Biochemist: Which surface of the target does the binder cover? The target is TusC, a sulfurtransferase complex subunit from Alteromonadaceae, with this sequence: MKASTIAILNKSAPYGRVNGQESLDMALAMSNFGQDVNLFFIEDSVLQLVKRQTPDTIQHKAYHKTFAALGFYDIDNIYVCQQSLLERNLEVTDLLIPVTLIESDQLTALISESAQVMVF

The minibinder has 74 residues and starts as: SESIRERFFGFSEESAIRNNIQLLEELLGEVEAALRSVDDDGDGGEERKAFLDYLEFKIARFLRMLKREMKRLQ

Predicted starting complex, target first:
Amino acid sequence: MKASTIAILNKSAPYGRVNGQESLDMALAMSNFGQDVNLFFIEDSVLQLVKRQTPDTIQHKAYHKTFAALGFYDIDNIYVCQQSLLERNLEVTDLLIPVTLIESDQLTALISESAQVMVF
Amino acid sequence: SESIRERFFGFSEESAIRNNIQLLEELLGEVEAALRSVDDDGDGGEERKAFLDYLEFKIARFLRMLKREMKRLQ
Repeated sequence: MKASTIAILNKSAPYGRVNGQESLDMALAMSNFGQDVNLFFIEDSVLQLVKRQTPDTIQHKAYHKTFAALGFYDIDNIYVCQQSLLERNLEVTDLLIPVTLIESDQLTALISESAQVMVF
Repeated sequence: SESIRERFFGFSEESAIRNNIQLLEELLGEVEAALRSVDDDGDGGEERKAFLDYLEFKIARFLRMLKREMKRLQ
């Protein structure tokens, strides 16, 4: 596979799904095969990142485990829309992992420079 | 109201769905090739095989979903 930059954009569940497991699985796969992966969380998808003291379901436990694995697979570029957090009364300290806060114009620029975009 | 494409992908167009299918098919081929070369007798070989099997399953499932969506749009 030719090395390139892949944007994985999390917005909302386009197929009626509310968990982000598929986007994280694809991120791990792309990185494993030599792609530079940038993860983006905007709109309601930022809620996927919120800390929970006791995960409610088996799906939440799997999601958190996959999230913890991202750094081992060199996925360090995790971008969160600042306005999406503000609109939901969230702060960066409410999130499970360290992220980079970005504004809308930064988001547009980074996605436009990507070779491919996958939307979840 | 939104187009059917926008409702299912929000950000993407029909061409973007087609491009994602092509990318995932290429990725699936890489996973399958890696599975053919994995040595599951060594340390970590069984764990790597399990991870590659997991990825193969997930990619194949997502591909089927996207192909159904492409067919519906046509």

Structural biologist: It covers one face of the target helix running from about Gln21 to Phe33, along with the neighbouring C-terminal strand and the N-terminus. The binder meets this surface mainly with its second and third helices. All the structures and binding effects discussed here are computed, and none is measured.

Biochemist: Our mutations are all in the binder. What does p.Gln22Arg do, in the second helix?

Structural biologist: It is predicted to be neutral. The binder's Gln22 has no consistent contact with the target, and arginine only grazes the target's Gln116, probably too lightly to matter. The starting design remains the parent sequence.

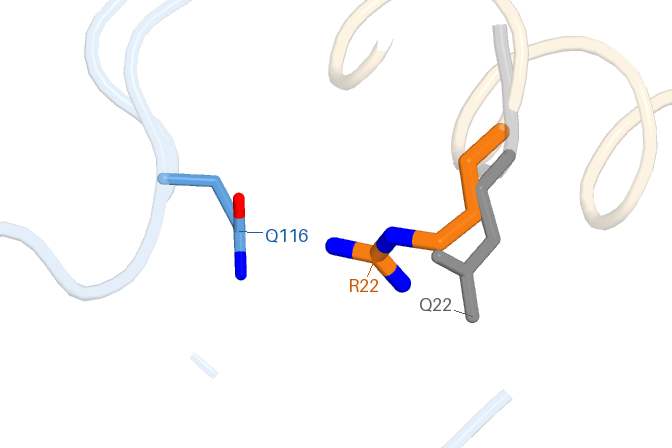
The p.Gln22Arg mutation beside the target's Gln116, with the old side chain in gray, the new one in orange and target residues in blue. Only one of the repeated predictions is pictured each time, with dashes for its possible hydrogen bonds; some don't hold up in repeat predictions, and the text doesn't count them.

Biochemist: And p.Ala34Leu, further along that helix?

Structural biologist: Predicted affinity is much lower. Ala34 rests its methyl group against the target's Phe33, whereas the leucine variant has no reliably modelled binding position. Leucine is also hydrophobic but considerably bigger, so I suspect it lacks room beside the ring.

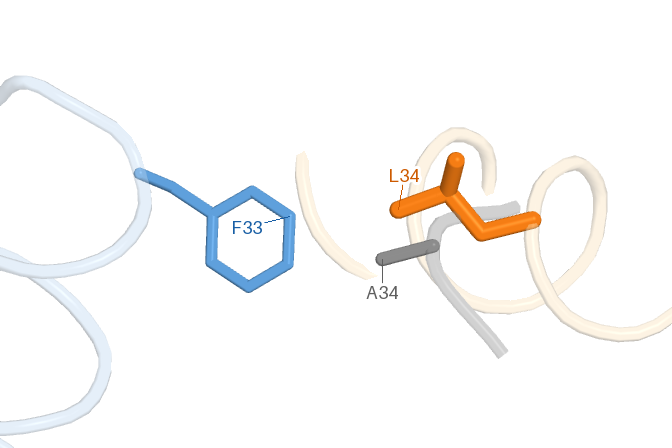
The p.Ala34Leu mutation next to the target's Phe33.

Biochemist: How does p.Leu24Tyr fare?

Structural biologist: The predicted effect is strongly negative. Leu24, in the second helix, lies against the target's Met26 and Met118, a natural match for an aliphatic side chain. With tyrosine, the complex cannot be modelled with confidence. A rigid ring with a polar hydroxyl may fit poorly against those methionines.

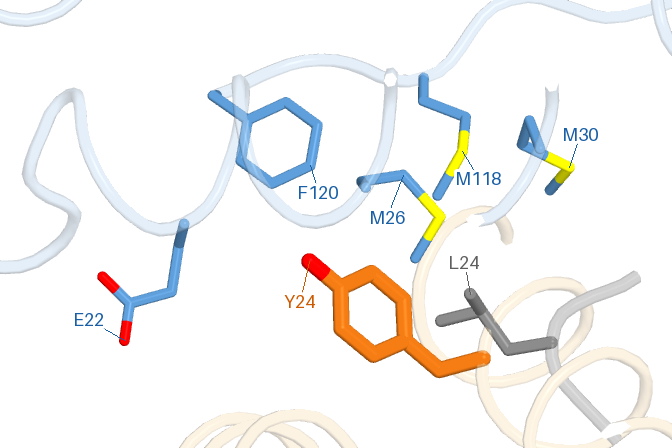
The p.Leu24Tyr mutation with the target's Glu22, Met26, Met30, Met118 and Phe120.

Biochemist: What about p.Glu26Phe, in the same helix?

Structural biologist: That is expected to hurt badly. Glu26 leans on the target's Met1, and with phenylalanine the binder's placement becomes uncertain. A ring might seem a good partner for methionine, but the mutation also removes a negative charge near the target's amino terminus and Lys2. That could matter, though the contacts don't establish the cause.

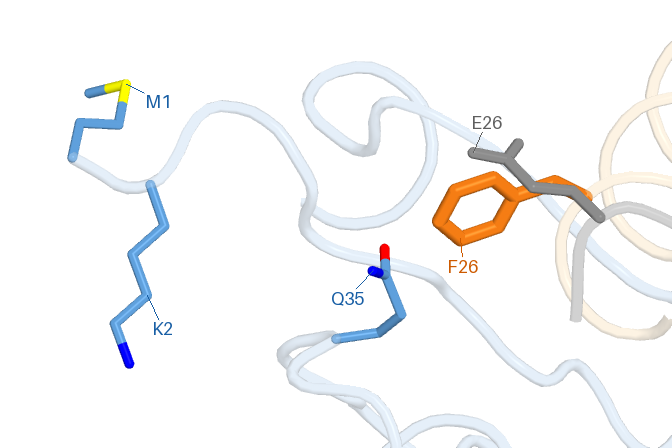
The p.Glu26Phe mutation near the target's Met1, Lys2 and Gln35.

Biochemist: In the third helix, what comes of p.Arg61Trp?

Structural biologist: Predicted affinity is lower. Arg61 has no lasting contact with the target, while tryptophan reaches the target's Arg17 and Glu22. However, the binder's Lys58 stops packing against the target's Asp25, and its Phe62 leaves the target's Met26. The new contact at the edge seems to come at the expense of more useful ones.

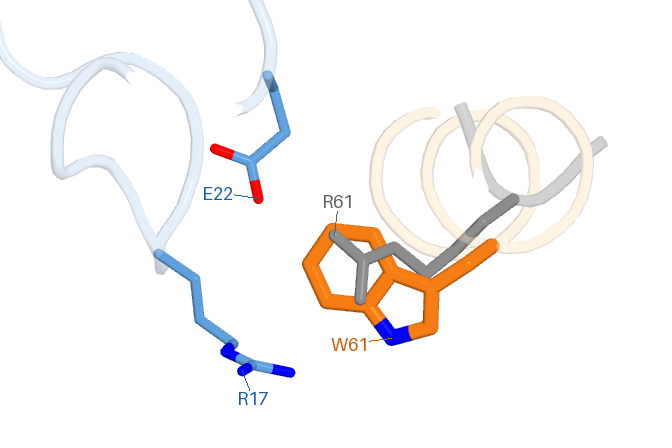
The p.Arg61Trp mutation with the target's Arg17 and Glu22.

Biochemist: And p.Leu55Asn, also in the third helix?

Structural biologist: It is predicted to be highly deleterious. Leu55 covers the target's Ala29, whose small side chain lets a hydrophobic partner approach closely. Asparagine yields no dependable model of the complex. Its amide would probably give up water there without finding hydrogen bonds in return.

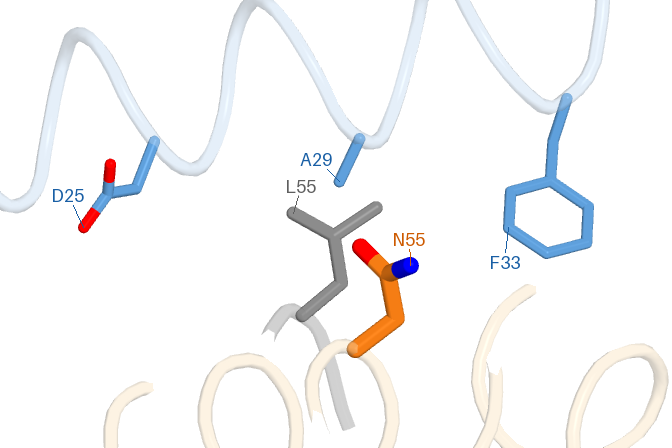
The p.Leu55Asn mutation with the target's Asp25, Ala29 and Phe33.

Biochemist: One helical turn on, what does p.Ile59Gln do?

Structural biologist: Its predicted effect is very negative. Ile59 sits against the target's Met26, and the glutamine variant has no convincing bound arrangement. Glutamine is long enough to reach, but its polar end is presumably a poor substitute for hydrocarbon against methionine.

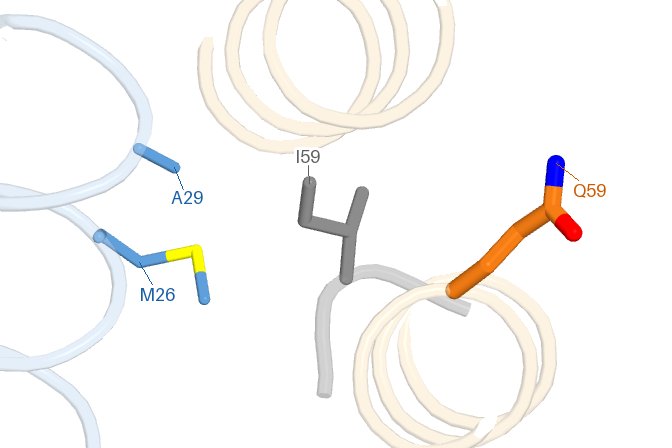
The p.Ile59Gln variant laid onto the parent's pose, with the target's Met26 and Ala29.

Biochemist: What happens with p.Phe51Lys, earlier in that helix?

Structural biologist: Predicted affinity is far lower. Phe51 lays its ring against the target's Asn32 and Tyr73. With lysine, it is unclear where the binder would sit. A flexible, charged chain probably cannot replace the broad, flat surface that the ring offers.

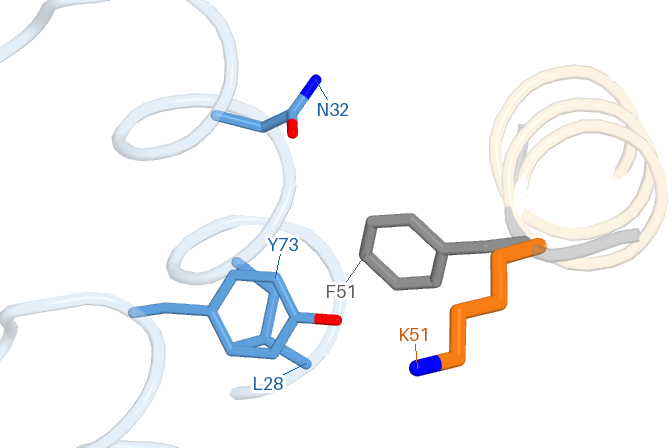
The p.Phe51Lys variant superimposed on the parent's pose, with the target's Leu28, Asn32 and Tyr73.

Biochemist: Back in the second helix, how does p.Ala34Ile do?

Structural biologist: It is expected to hurt a great deal. Alanine's contact with the target's Phe33 gives way to an uncertain complex, just as with leucine. Two differently branched side chains share the outcome, which suggests that size is the problem.

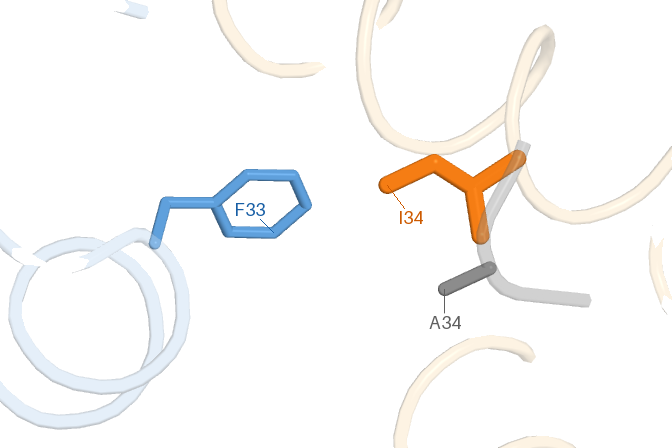
The p.Ala34Ile mutation beside the target's Phe33.

Biochemist: What is the prediction for p.Leu23Pro?

Structural biologist: The predicted effect is strongly negative. Leu23, in the second helix, bridges the target's helix and strand by touching Met30, Gln116 and Met118. No trustworthy pose emerges with proline, which has less reach and lacks the backbone NH that a helix needs. Both packing and helix shape may suffer.

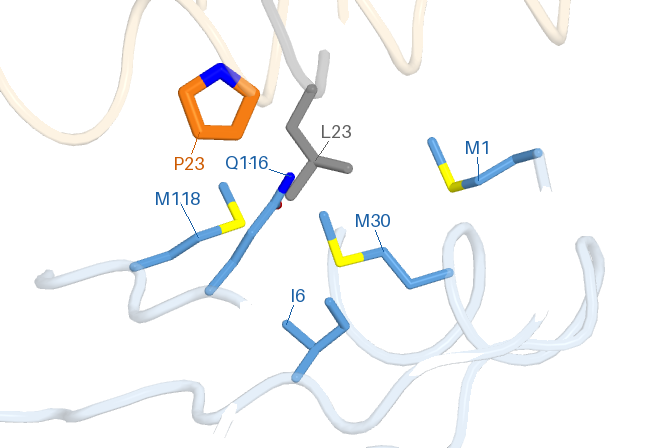
The p.Leu23Pro mutation with the target's Met1, Ile6, Met30, Gln116 and Met118.

Biochemist: And p.Leu23Asn, at the same position?

Structural biologist: That too is predicted to be severely deleterious, again without a reliable pose. Asparagine keeps the backbone NH and roughly resembles leucine in outline, so proline's backbone problem cannot explain both results. Losing leucine's nonpolar fit against the target's Met30 and Met118 is a plausible shared cause.

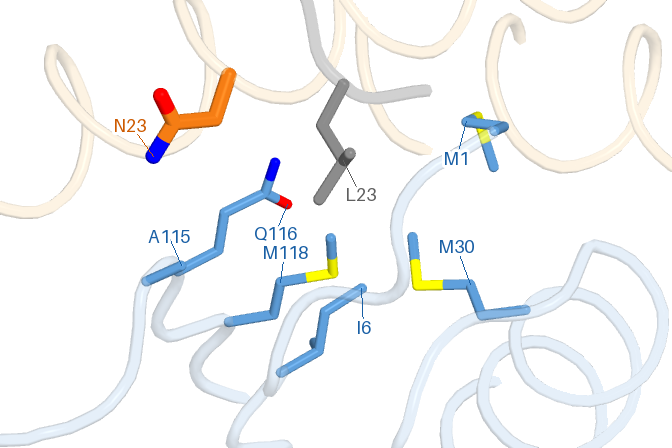
The p.Leu23Asn mutation with the target's Met1, Ile6, Met30, Ala115, Gln116 and Met118.

Biochemist: What does p.Phe62Met do, in the third helix?

Structural biologist: Predicted affinity is higher. Phe62 touches the target's Glu22, Met26 and Phe120, and methionine keeps Glu22 and Met26. Meanwhile, the binder's Lys58 stops packing against the target's Asp25 and packs against Glu22, forming a salt bridge with it. A slimmer, flexible side chain may let this region settle more comfortably while staying hydrophobic. This variant becomes the parent sequence.

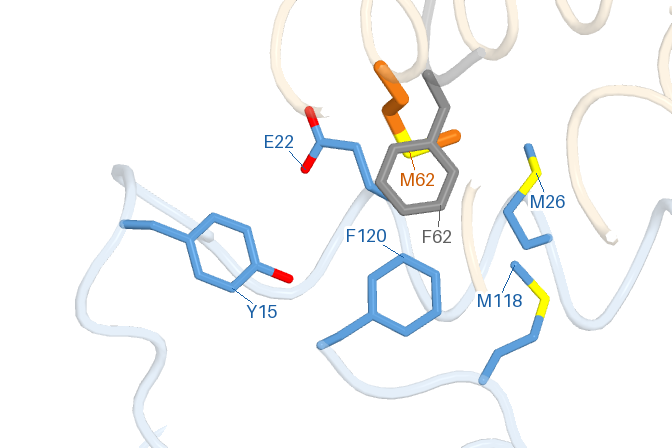
The p.Phe62Met mutation with the target's Tyr15, Glu22, Met26, Met118 and Phe120.

Biochemist: On that background, what about p.Leu27Phe?

Structural biologist: It is expected to hurt substantially. In the parent sequence, Leu27 projects from the second helix to nestle among the target's Ala29, Met30 and Phe33. The phenylalanine variant cannot be placed with any certainty. The site looks closely fitted, and a wider, flat ring may hold the helices apart.

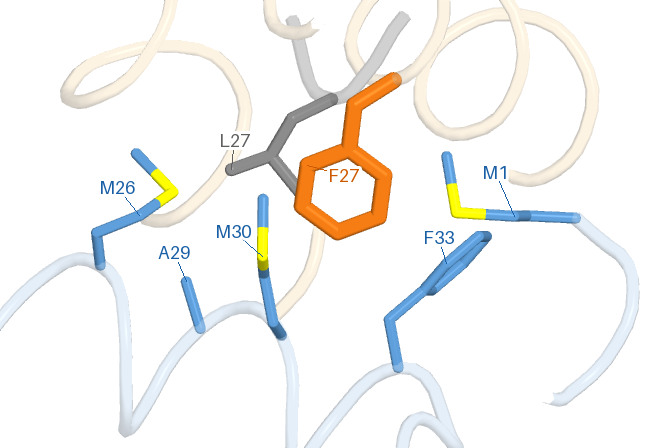
The p.Leu27Phe mutation among the target's Met1, Met26, Ala29, Met30 and Phe33.

Biochemist: And p.Leu27Glu?

Structural biologist: Predicted affinity is much lower, and the bound position is again unresolved. Glutamate would put a charge among the same nonpolar target residues, where shedding water is costly. Taken with phenylalanine, this suggests that the site selects for both leucine's shape and its hydrophobicity.

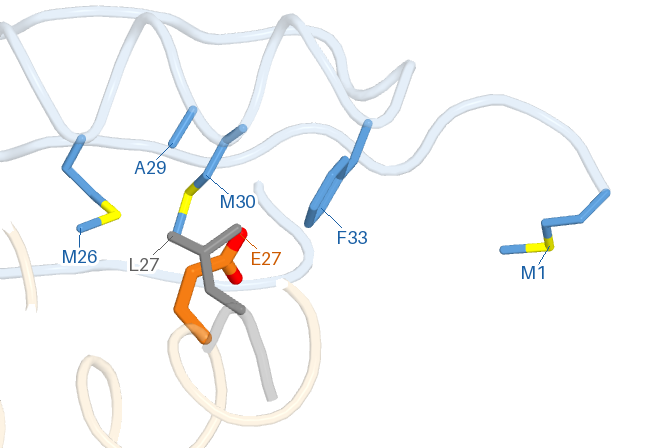
The p.Leu27Glu mutation among the target's Met1, Met26, Ala29, Met30 and Phe33.

Biochemist: How does p.Val31Ile fare, one turn further along?

Structural biologist: It is predicted to be beneficial. Both valine and isoleucine touch the target's Phe33, but with the extra carbon the binder shifts. Its Leu23 gains the target's Met30, its Leu27 gains Met1, and its Tyr54 hydrogen-bonds to Gln21. In exchange, Leu23 leaves Met118, and the binder's Asn19 and Asn20 lose hydrogen bonds to the target's backbone at Val117 and Val119, respectively. Slightly fuller packing at Phe33 may seat the binder better overall. The new parent sequence carries Ile31 alongside Met62.

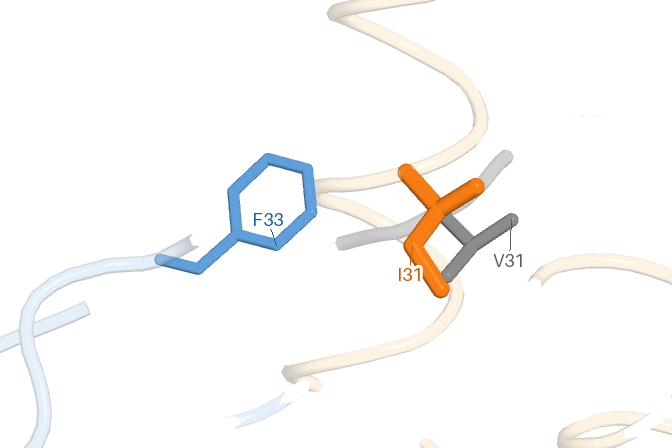
The p.Val31Ile mutation against the target's Phe33.

Biochemist: What follows from p.Leu23Met?

Structural biologist: The predicted effect is strongly negative. Methionine retains leucine's contacts with the target's Met30 and Gln116 and adds Met118, but the binder's Leu24 loses Met118. The longer chain may crowd out its neighbour, although that exchange hardly explains so large a drop. Together with proline and asparagine, it suggests that leucine's particular shape matters as well as its hydrophobicity.

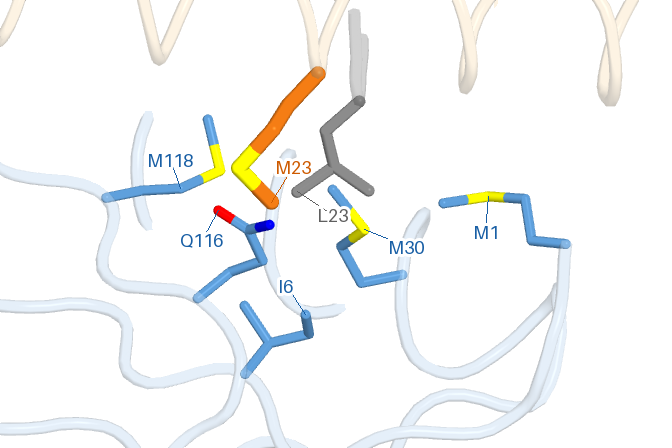
The p.Leu23Met mutation with the target's Met1, Ile6, Met30, Gln116 and Met118.

Biochemist: And p.Glu30Lys, in the same helix?

Structural biologist: Predicted affinity is far lower. Glu30 hydrogen-bonds to the backbone of the target's Met1 and lies against Met1 and Phe33, whereas lysine keeps only Phe33. The binder moves, its Glu26 and Leu27 lose Met1, and its Leu23 loses Met30. Its Phe9 reaches the target's Val119 and its Asn19 bonds to the Val117 backbone, but its Arg5 comes near the target's Lys11, which has the same charge. Lysine's side chain cannot accept a hydrogen bond as glutamate's does, so I infer that the charge reversal releases the hold on the target's N-terminus.

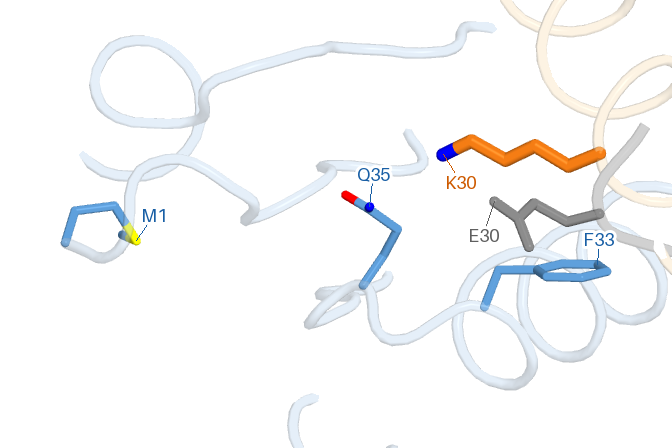
The p.Glu30Lys mutation with the target's Met1, Phe33 and Gln35.

Biochemist: Which design comes out best overall?

Structural biologist: The one carrying p.Val31Ile + p.Phe62Met. Its predicted affinity is much higher than the starting design's, and its interface is modelled with confidence. In this model, the binder's Met62 also touches the target's Phe120, and Lys58 pairs with Asp25, so the Glu22 salt bridge may not be a lasting reason for the gain. The sequence is: SESIRERFFGFSEESAIRNNIQLLEELLGEIEAALRSVDDDGDGGEERKAFLDYLEFKIARMLRMLKREMKRLQ

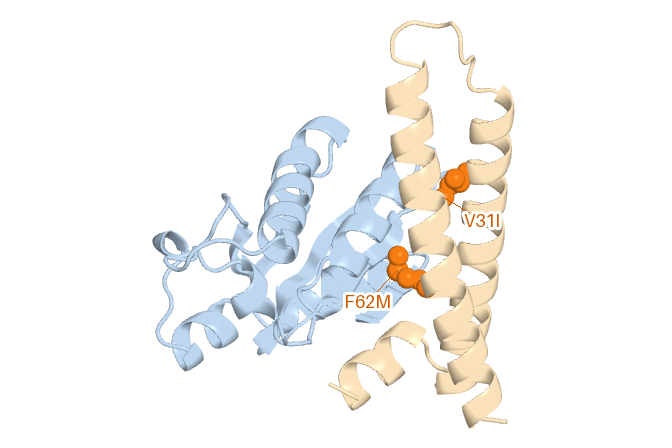
The whole final complex, with the target in pale blue, the binder in pale orange and the side chains that differ from the start as orange spheres.

Biochemist: So what does this target want from a binder?

Structural biologist: The predictions favor closely fitted aliphatic side chains over the target's Met26, Ala29, Met30, Phe33 and Met118. On the binder, that means leucines at 23, 24, 27 and 55, isoleucines at 31 and 59, methionine at 62 and a small alanine at 34. Around them, the models favor Phe51 against the target's Tyr73, and Glu26 and Glu30 by its N-terminus. The binder's Tyr54 and Lys58 supply polar partners for the target's Asp25, though no variant tests them.

The changes to avoid, by these predictions, are polar or charged groups in the hydrophobic patch, proline or methionine at binder position 23, aromatic rings at 24, 26 or 27, extra bulk at 34, and lysine at 30 or 51. Tryptophan at 61 shows that reaching more of the target can still be expected to hurt, while both predicted gains come from modest changes in the shape of side chains already at the interface.